The target is the bacterial sulfur carrier protein ThiS: MEIDVNGERQTMVYPLTVAELLCELAIDPKTVIVERNMKILKREDHGAQSLAEGDVLEIIQMVSGG

The starting binder is an antibody Fv: VH: QVQLVQSGAEVKKPGSSVKVSCKASGGSINDYINSWVRQAPGQGLEWMGWIIDAYGLTNYAQKFQGRVIITADESSNTAYMELNSLKSEDTAVYYCAKQRLSGYYPPGGENSGPLNIWGQGTMVTVSS VL: DIVLTQTPLSLPVSLGDQASISCRSSQSVLDSNGNTLLHWYLQKPGQSPKLLIYKVSNRFSGVPDRFSGSGSGTDFTLKISRVEAEDLGVYFCSQSILFGPITFGAGTKLELK

The two are predicted to dock like this:
Amino acid sequence: MEIDVNGERQTMVYPLTVAELLCELAIDPKTVIVERNMKILKREDHGAQSLAEGDVLEIIQMVSGG
Amino acid sequence: QVQLVQSGAEVKKPGSSVKVSCKASGGSINDYINSWVRQAPGQGLEWMGWIIDAYGLTNYAQKFQGRVIITADESSNTAYMELNSLKSEDTAVYYCAKQRLSGYYPPGGENSGPLNIWGQGTMVTVSS
Amino acid sequence: DIVLTQTPLSLPVSLGDQASISCRSSQSVLDSNGNTLLHWYLQKPGQSPKLLIYKVSNRFSGVPDRFSGSGSGTDFTLKISRVEAEDLGVYFCSQSILFGPITFGAGTKLELK
């Protein structure tokens, strides 16, 4: 299964949820905003559905203050 | 297709407040950034702030910090911009706009996309 | 804040002319990952602004290919290869940083001679 994460192709052996992917990448979910297929995904929904073939994820670091 | 419909024109006195609504259809307001821009008569565009309601985040232009409150109500699919302590200089057309979160190619960074869908605008006139 | 300076502020044309509009930023609009956060909008008389070009050179859906954007660093250009009546109005460049202020150029009015 292949998805795009921040414009880079990622190959997955198993279908992961967004929450599981963030864990795999060692990303604290409290530090990011996730967009799946051009829609902002609420943090509470990160675990709701497995990623699918061809999904496009954008994982955006929340930066406090200028 | 997301569409944004704003509340009607308002006439206000100096020192009062205005609250402009922006109702979305064709998509949830939680799916995107709701951004607010104003345009004084015969002038250019001036960004006021945005809300990412899905994450409870707001960002305000320094000029409006302390006077502007941007909120969203998921149940009515409506965003709001409230501007307090109105002055005659606040006379303008106020726009809401859908802003894409993902503006990336290539990925990464702390950027956002353009304002790709705009409401029709709300004229606010502040006069004594 | 990033200041965007557009030139010219008024651009009189005849229909069918090529038009070129410049936008210069006071500092880089390139993020740490190589994204260039420079966009172009058209506001026709009596209408809301509409997106034309995003991230320097990408035409938004439905925008005719007579519109092209280019540039790098701090210097950006919007070109219209053959001006049509529907192209008249005010063009704005803009930059976007998610957690910084969004800014606009002052606008360029494309108008008939």

The site combines a hydrophobic patch on ThiS (Ile33, Ile40, Ile60, Met62, Val63) with acidic Glu35 and Glu58 and the loop from Met38 to Lys42. Numbering is sequential along each chain. Antibody residues are labelled heavy or light, and all others belong to the target. Every structure here is a model, and every outcome is a prediction from scoring it, not a measurement. Each trial mutates the best design so far, called the reference.

## Trial 1

Asparagine goes in place of heavy Leu101, a CDR-H3 residue resting on target Ile33, Glu35, Ile40 and Ile60. At positions that only graze the target, leucine replaces heavy Ile52 and heavy Gly109, and arginine replaces light Leu98.

The variant is far inferior by the score and yields no reliable pose. A polar amide probably suits the isoleucine patch poorly, though any of the mutations could contribute.

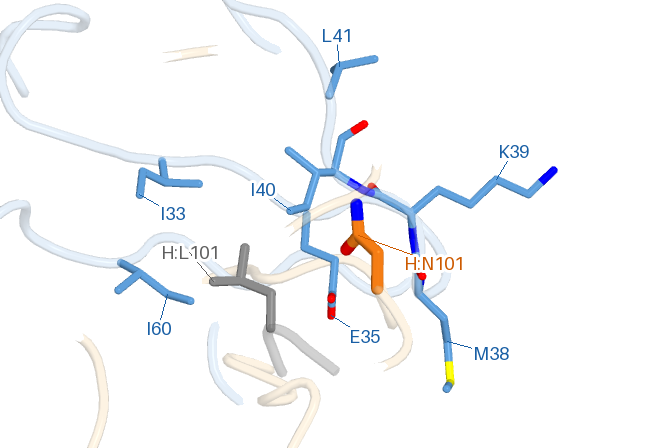
Asparagine (orange) in place of heavy Leu101 (gray), overlaid on the earlier pose, with target residues including Ile33, Ile40 and Ile60 in blue. Throughout, dashed lines are the polar contacts of just the one model drawn; some don't hold up in repeat predictions, and the text doesn't count them.

## Trial 2

Heavy Asp31, which touches target Lys39 and shares a backbone hydrogen bond with Ile40, becomes tyrosine. Threonine replaces heavy Ala54, tryptophan heavy Arg100 and tyrosine heavy Glu110, whose respective partners are Lys42, Met38 and Val63.

By the score, this is far inferior, and no dependable complex emerges. Enlarging all these contact residues together may crowd the interface.

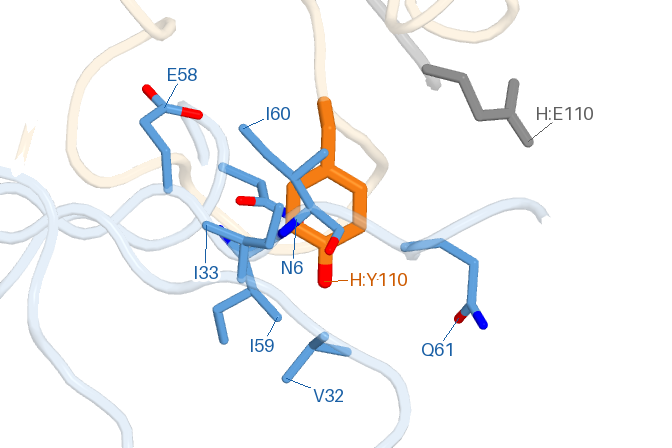
Tyrosine in place of heavy Glu110, overlaid on the earlier pose, with target Ile33, Glu58 and Ile60.

## Trial 3

CDR-H3 receives arginine in place of heavy Gln99, tyrosine in place of heavy Gly108 and proline in place of heavy Gly113. Only heavy Gly108 reaches the target, brushing Asn6.

The result is far inferior, with its placement uncertain. Lost contacts explain little, so altered loop shape is a possible cause.

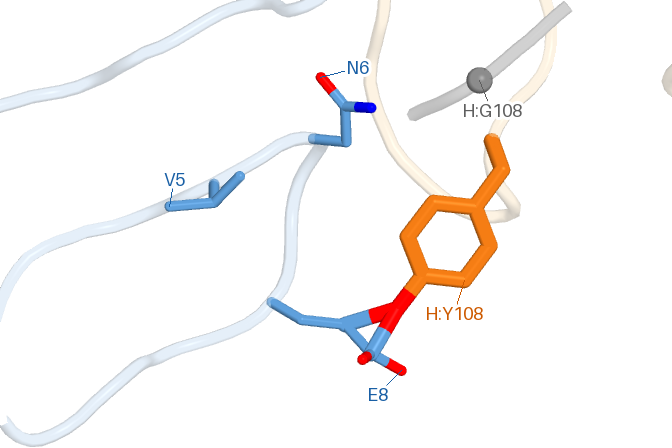
Tyrosine in place of heavy Gly108, with target Val5, Asn6 and Glu8.

## Trial 4

Serine goes in place of heavy Tyr104, which lies against target Ile60. Alanine replaces heavy Pro114 and methionine replaces light Leu37, neither a contact residue.

This design is superior by the score and becomes the reference. The pose shifts: heavy Ser104 makes a backbone hydrogen bond with Glu58, and heavy Glu110 meets Met38. The smaller side chain may let CDR-H3 settle against the target strand, although the other mutations could help indirectly.

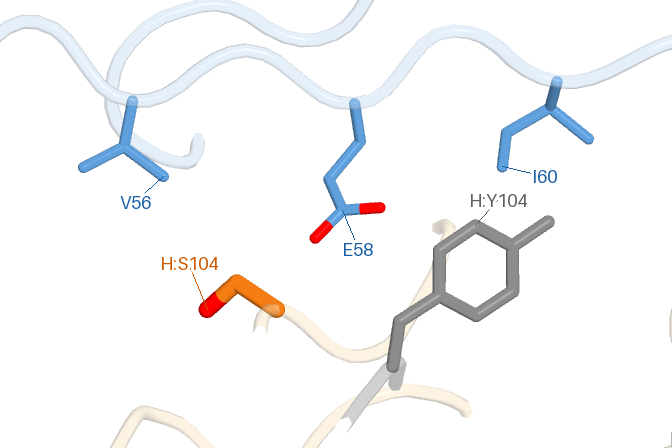
Serine in place of heavy Tyr104, with target Val56, Glu58 and Ile60.

## Trial 5

Tyrosine returns in place of heavy Ser104, the partner of target Glu58. At positions without steady contacts, aspartate replaces heavy Gly108, and leucine replaces light Met37 and light Ile97.

The score rates the combination inferior. The tyrosine keeps the backbone bond and reaches Gly7, and the aspartate meets Met38, but heavy Leu101 loses Glu35. The added bulk may seat the loop less well.

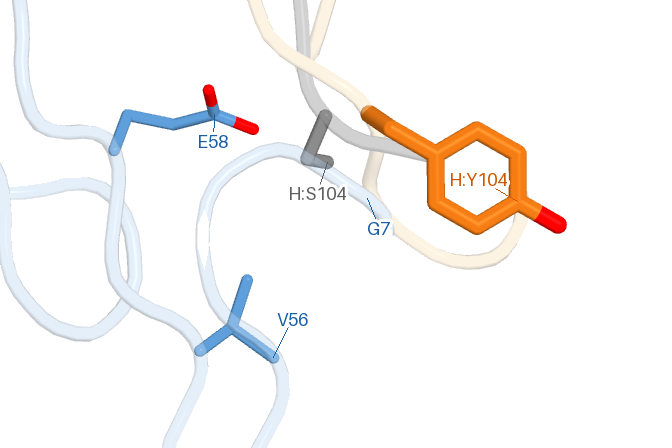
Tyrosine in place of heavy Ser104, with target Gly7, Val56 and Glu58.

## Trial 6

Asparagine goes in place of heavy Arg100, which forms a salt bridge with target Glu35 and touches Met38. Methionine replaces heavy Leu101, on Glu35, Ile40 and Ile60. Aspartate replaces heavy Glu110, on Met38, and tyrosine replaces light Leu98, which grazes Ile60.

The variant is inferior by the score. Methionine still covers the isoleucines, but the shorter asparagine and aspartate hardly reach the target, and the tyrosine makes no lasting contact. Losing the salt bridge is a plausible cost.

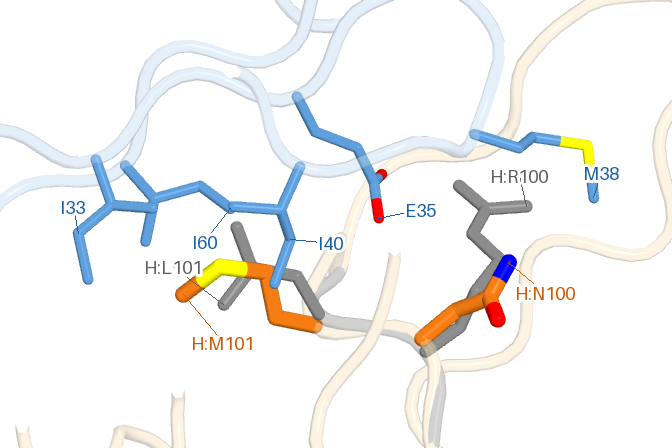
Methionine in place of heavy Leu101 and asparagine in place of heavy Arg100, with target Glu35, Met38 and Ile40.

## Trial 7

Heavy Tyr55 in CDR-H2 nestles among target Ile33 and Ile40 through Arg43, hydrogen bonding to His46 and the backbones of Val34 and Leu41. Alanine takes its place. Tyrosine replaces both heavy Leu57, on Ile33 and Met62, and heavy Ser104, bonded to Glu58.

Far inferior by the score, the design has no trustworthy pose. Alanine supplies neither the ring's packing nor the hydroxyl's bonds, which is probably the main loss.

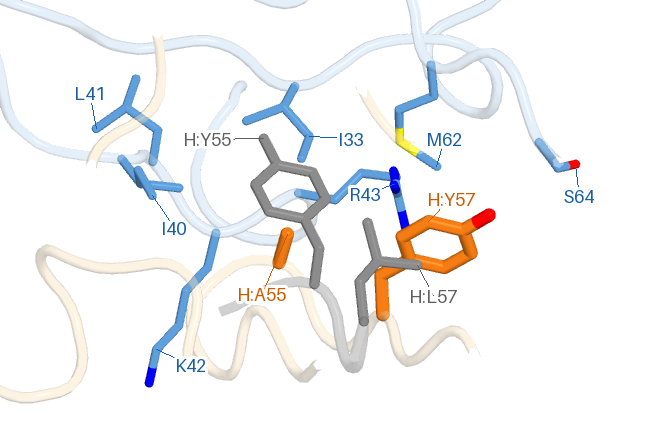
Alanine in place of heavy Tyr55 and tyrosine in place of heavy Leu57, with target Ile33, Ile40 and Met62.

## Trial 8

Tyrosine goes in place of light Asn33 in CDR-L1, threonine in place of heavy Ser112 and light Ser96, and glutamine in place of light Gly100. None of the old residues holds a steady target contact.

The variant proves superior, and all its mutations pass into the reference. Light Tyr33 lies on Ile60 and hydrogen bonds to the Ile59 backbone, while the glutamine grazes Gly66. New hydrogen bonds join heavy Arg100 to the Met38 backbone, heavy Ser104 to Glu58 and heavy Tyr105 to Glu35, though some packing on Met38 is lost. The new tyrosine is a likely contributor, since it can both cover a hydrophobic side chain and bond to a strand's backbone.

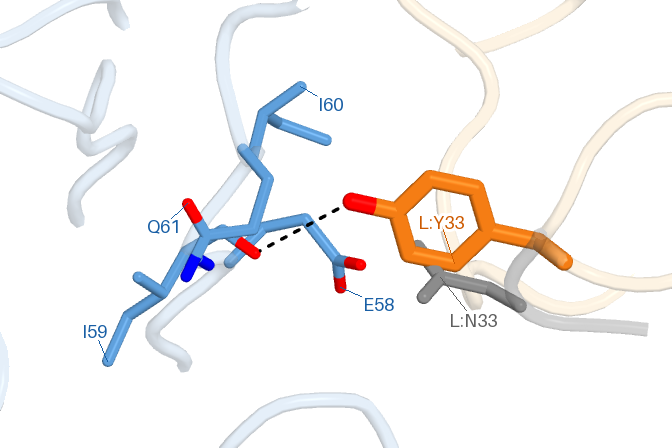
Tyrosine in place of light Asn33, with target Glu58 through Gln61.

## Trial 9

Histidine goes in place of heavy Ser104, which touches target Asn6 and bonds to Glu58. Valine replaces heavy Asp31, the partner of Lys39 and Ile40, and tyrosine replaces noncontacting light Pro101.

By the score, the result is far inferior. Histidine keeps the Glu58 bonds and adds packing, but valine lacks the backbone bond to Ile40. Light Tyr33 also loses its Ile59 bond, and heavy Tyr105 its packing against Glu35. These scattered losses may outweigh the local gain.

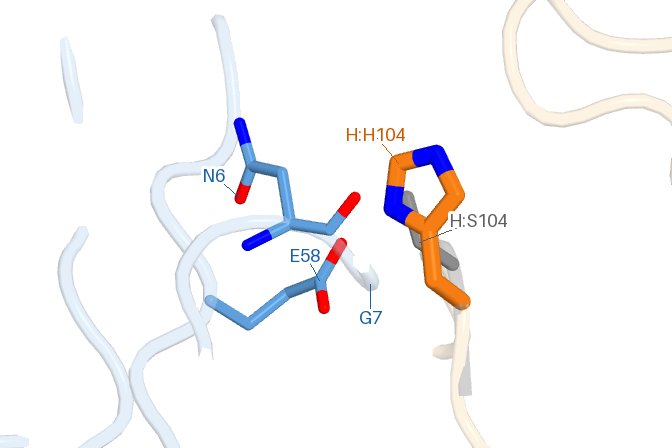
Histidine in place of heavy Ser104, with target Asn6, Gly7 and Glu58.

## Trial 10

Isoleucine goes in place of heavy Tyr105, which bonds to target Glu35 and lies against it, Met38 and Glu58. Leucine replaces heavy Ile33 and isoleucine replaces light Leu98, which skim Ile40 and Ile60 respectively.

This set is inferior by the score. The leucine still skims Ile40, but neither new isoleucine holds a contact. At heavy position 105, isoleucine probably lacks the reach and polar tip that the glutamates favor.

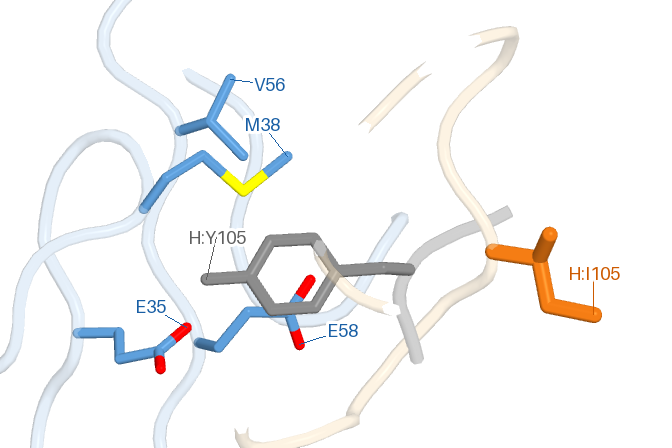
Isoleucine in place of heavy Tyr105, with target Glu35, Met38 and Glu58.

## Trial 11

Serine replaces both heavy Asp31 and heavy Arg100, which bond to the backbones of target Ile40 and Met38 respectively. Tyrosine goes in place of heavy Leu101, on Glu35, Ile40 and Ile60.

The variant comes out far inferior and cannot be placed with confidence. Tyrosine may be too large for the leucine's niche, and serine too short to stand in for arginine.

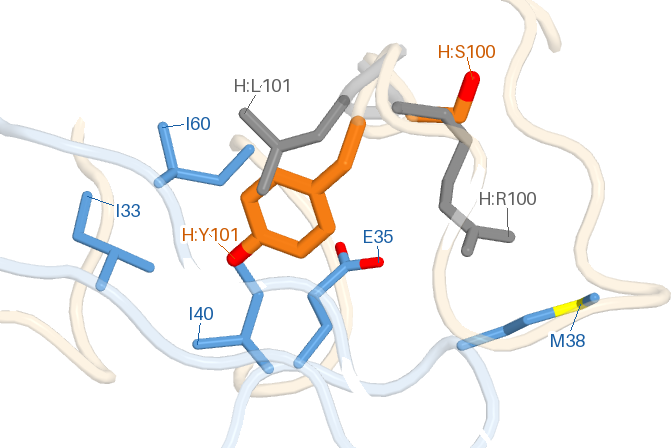
Tyrosine in place of heavy Leu101 and serine in place of heavy Arg100, overlaid on the earlier pose, with target Glu35, Met38 and Ile40.

## Trial 12

Lysine goes in place of heavy Tyr55, in its pocket between target Ile33 and His46. Tyrosine replaces heavy Gly103, which brushes Glu58, and serine replaces noncontacting light Pro101.

The score marks this as far inferior, and the pose is unresolved. Lysine removes the ring and would bring positive charge near Lys42 and Arg43, a likely mismatch.

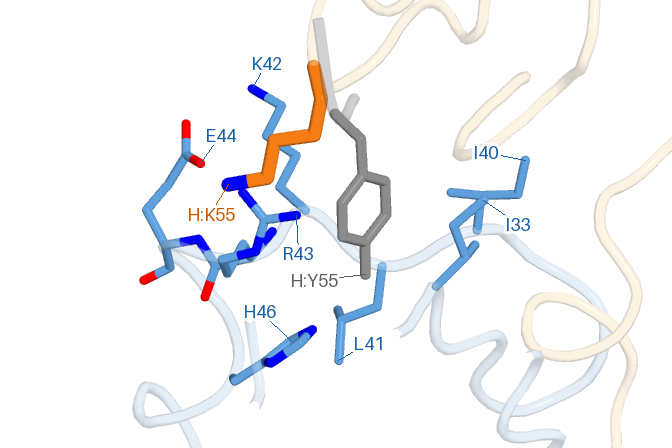
Lysine in place of heavy Tyr55, overlaid on the earlier pose, with target Lys42, Arg43 and His46.

## Trial 13

Arginine goes in place of heavy Ser104, beside target Asn6 and Glu58. Isoleucine replaces heavy Leu57, on Ile33 and Met62, and alanine replaces light Pro101, which has no steady partner.

The design is inferior by the score. Isoleucine preserves its contacts, but arginine keeps only Asn6, failing to pair with Glu58 despite their opposite charges. Heavy Tyr105 loses packing on Glu35, and heavy Asn111 its bond to it, suggesting that the long side chain displaces the loop.

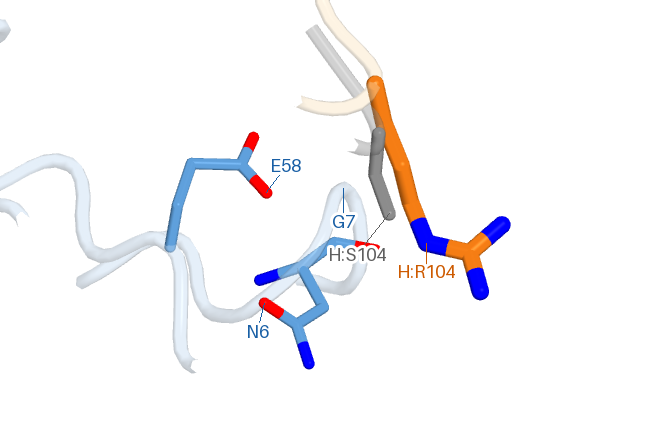
Arginine in place of heavy Ser104, with target Asn6, Gly7 and Glu58.

## Trial 14

Aspartate goes in place of heavy Tyr55, in the pocket by target Lys42. Valine replaces heavy Tyr105 and glutamine replaces heavy Asn111, both bonded to Glu35. Leucine replaces light Phe99, which covers Met62 and Val63.

The outcome is far inferior, without a credible pose. Aspartate complements the nearby positive charges but probably cannot fill the pocket, and other contacts are altered at the same time.

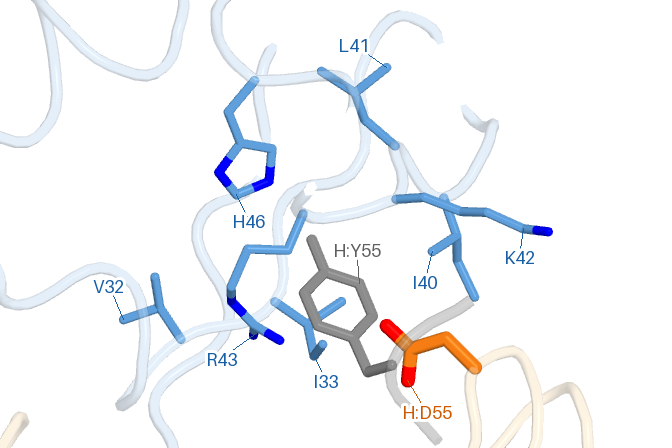
Aspartate in place of heavy Tyr55, with target Ile33, Lys42, Arg43 and His46.

## Trial 15

Glutamate goes in place of heavy Ser104 and leucine in place of heavy Gly103, both next to target Glu58. Isoleucine replaces heavy Ala54, which touches Lys42.

By the score, this variant is far inferior. It adopts a different pose, with the leucine on Asp28, the glutamate grazing Ala26 and the isoleucine grazing Pro29. Repulsion from Glu58 and added bulk may disfavor the earlier arrangement.

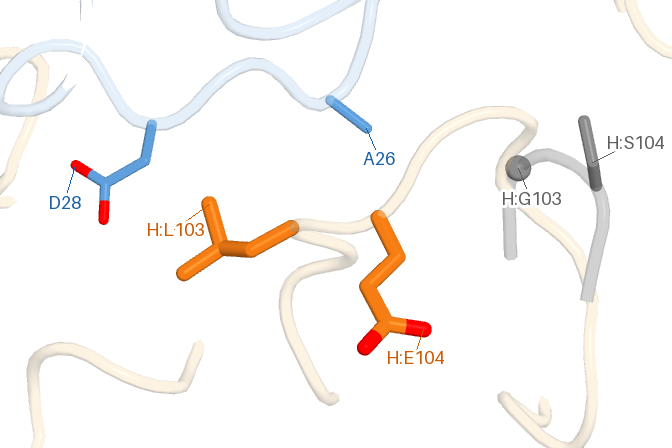
Glutamate in place of heavy Ser104 and leucine in place of heavy Gly103, with the old binder overlaid on the new pose by target Ala26 and Asp28.

## Trial 16

Tyrosine goes in place of heavy Ser104, the partner of target Asn6 and Glu58. Aspartate replaces heavy Gly56, heavy Gly108 and heavy Glu110, none now in steady contact.

The combination is inferior by the score. Tyrosine meets Gly7 but gives up Glu58, and the aspartates add only a faint touch on Met38. Heavy Asn30 loses Lys42, heavy Leu101 loses Glu35, and heavy Tyr105 no longer bonds to Glu35. A poorer fit along the glutamates is a likely reason.

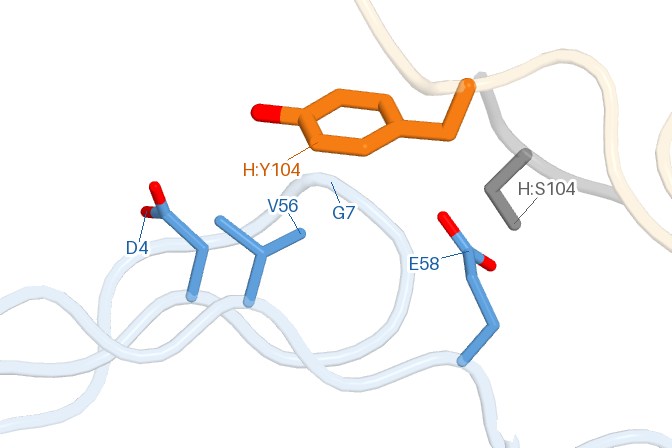
Tyrosine in place of heavy Ser104, with the old binder overlaid on the new pose by target Gly7, Val56 and Glu58.

## Trial 17

Aspartate goes in place of heavy Gly108, proline in place of heavy Gly113 and tyrosine in place of light Phe60. None of the old residues steadily touches the target.

Superior by the score, this design becomes the reference. The new residues make no steady contacts either, but CDR-H3 adjusts. Heavy Arg100 packs against Glu35, heavy Ser102 gains a backbone bond to it, and heavy Leu101 regains Ile33. Meanwhile heavy Arg100, heavy Ser104 and heavy Tyr105 give up some hydrogen bonding. Replacing flexible glycines may steady the loop, though both heavy mutations also appear in inferior variants, so any benefit may depend on context.

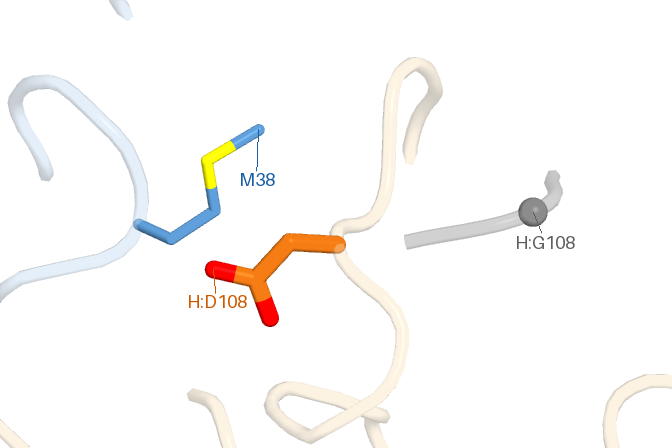
Aspartate in place of heavy Gly108, with the old binder overlaid on the new pose by target Met38.

## The resulting design

The best design carries the mutations of trials 4, 8 and 17 and is far superior to the start by the score: VH: QVQLVQSGAEVKKPGSSVKVSCKASGGSINDYINSWVRQAPGQGLEWMGWIIDAYGLTNYAQKFQGRVIITADESSNTAYMELNSLKSEDTAVYYCAKQRLSGSYPPDGENTPALNIWGQGTMVTVSS VL: DIVLTQTPLSLPVSLGDQASISCRSSQSVLDSYGNTMLHWYLQKPGQSPKLLIYKVSNRYSGVPDRFSGSGSGTDFTLKISRVEAEDLGVYFCSQTILFQPITFGAGTKLELK

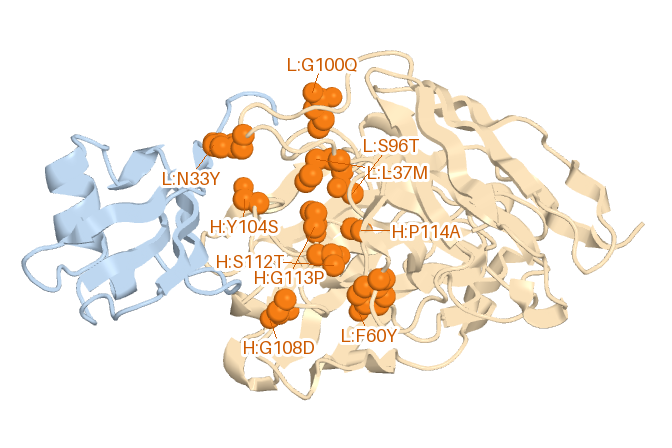
The final complex, with ThiS pale blue, the antibody pale orange and side chains that differ from the start as orange spheres.

Because the mutations come in groups, preferences at single positions are inferences. The predictions favor tyrosine at heavy 55, filling the pocket by target Ile40 and His46, and leucine at heavy 101, on the isoleucine patch. Heavy Leu57 and light Phe99 extend the hydrophobic cover around Met62, and a tyrosine at light 33 adds packing on Ile60 with a backbone bond, to Gln61 in the final model.

Around this core, the models favor keeping heavy Asp31's backbone bond to Ile40 and the salt bridges from heavy Glu74 to Lys42 and heavy Arg100 to Glu35. They prefer a small serine at heavy 104, facing Glu58, and tyrosine over a branched aliphatic residue at heavy 105. For predicted affinity, the choices to avoid are small or charged residues at heavy 55, polar or aromatic ones at heavy 101, and bulky or charged ones at heavy 104.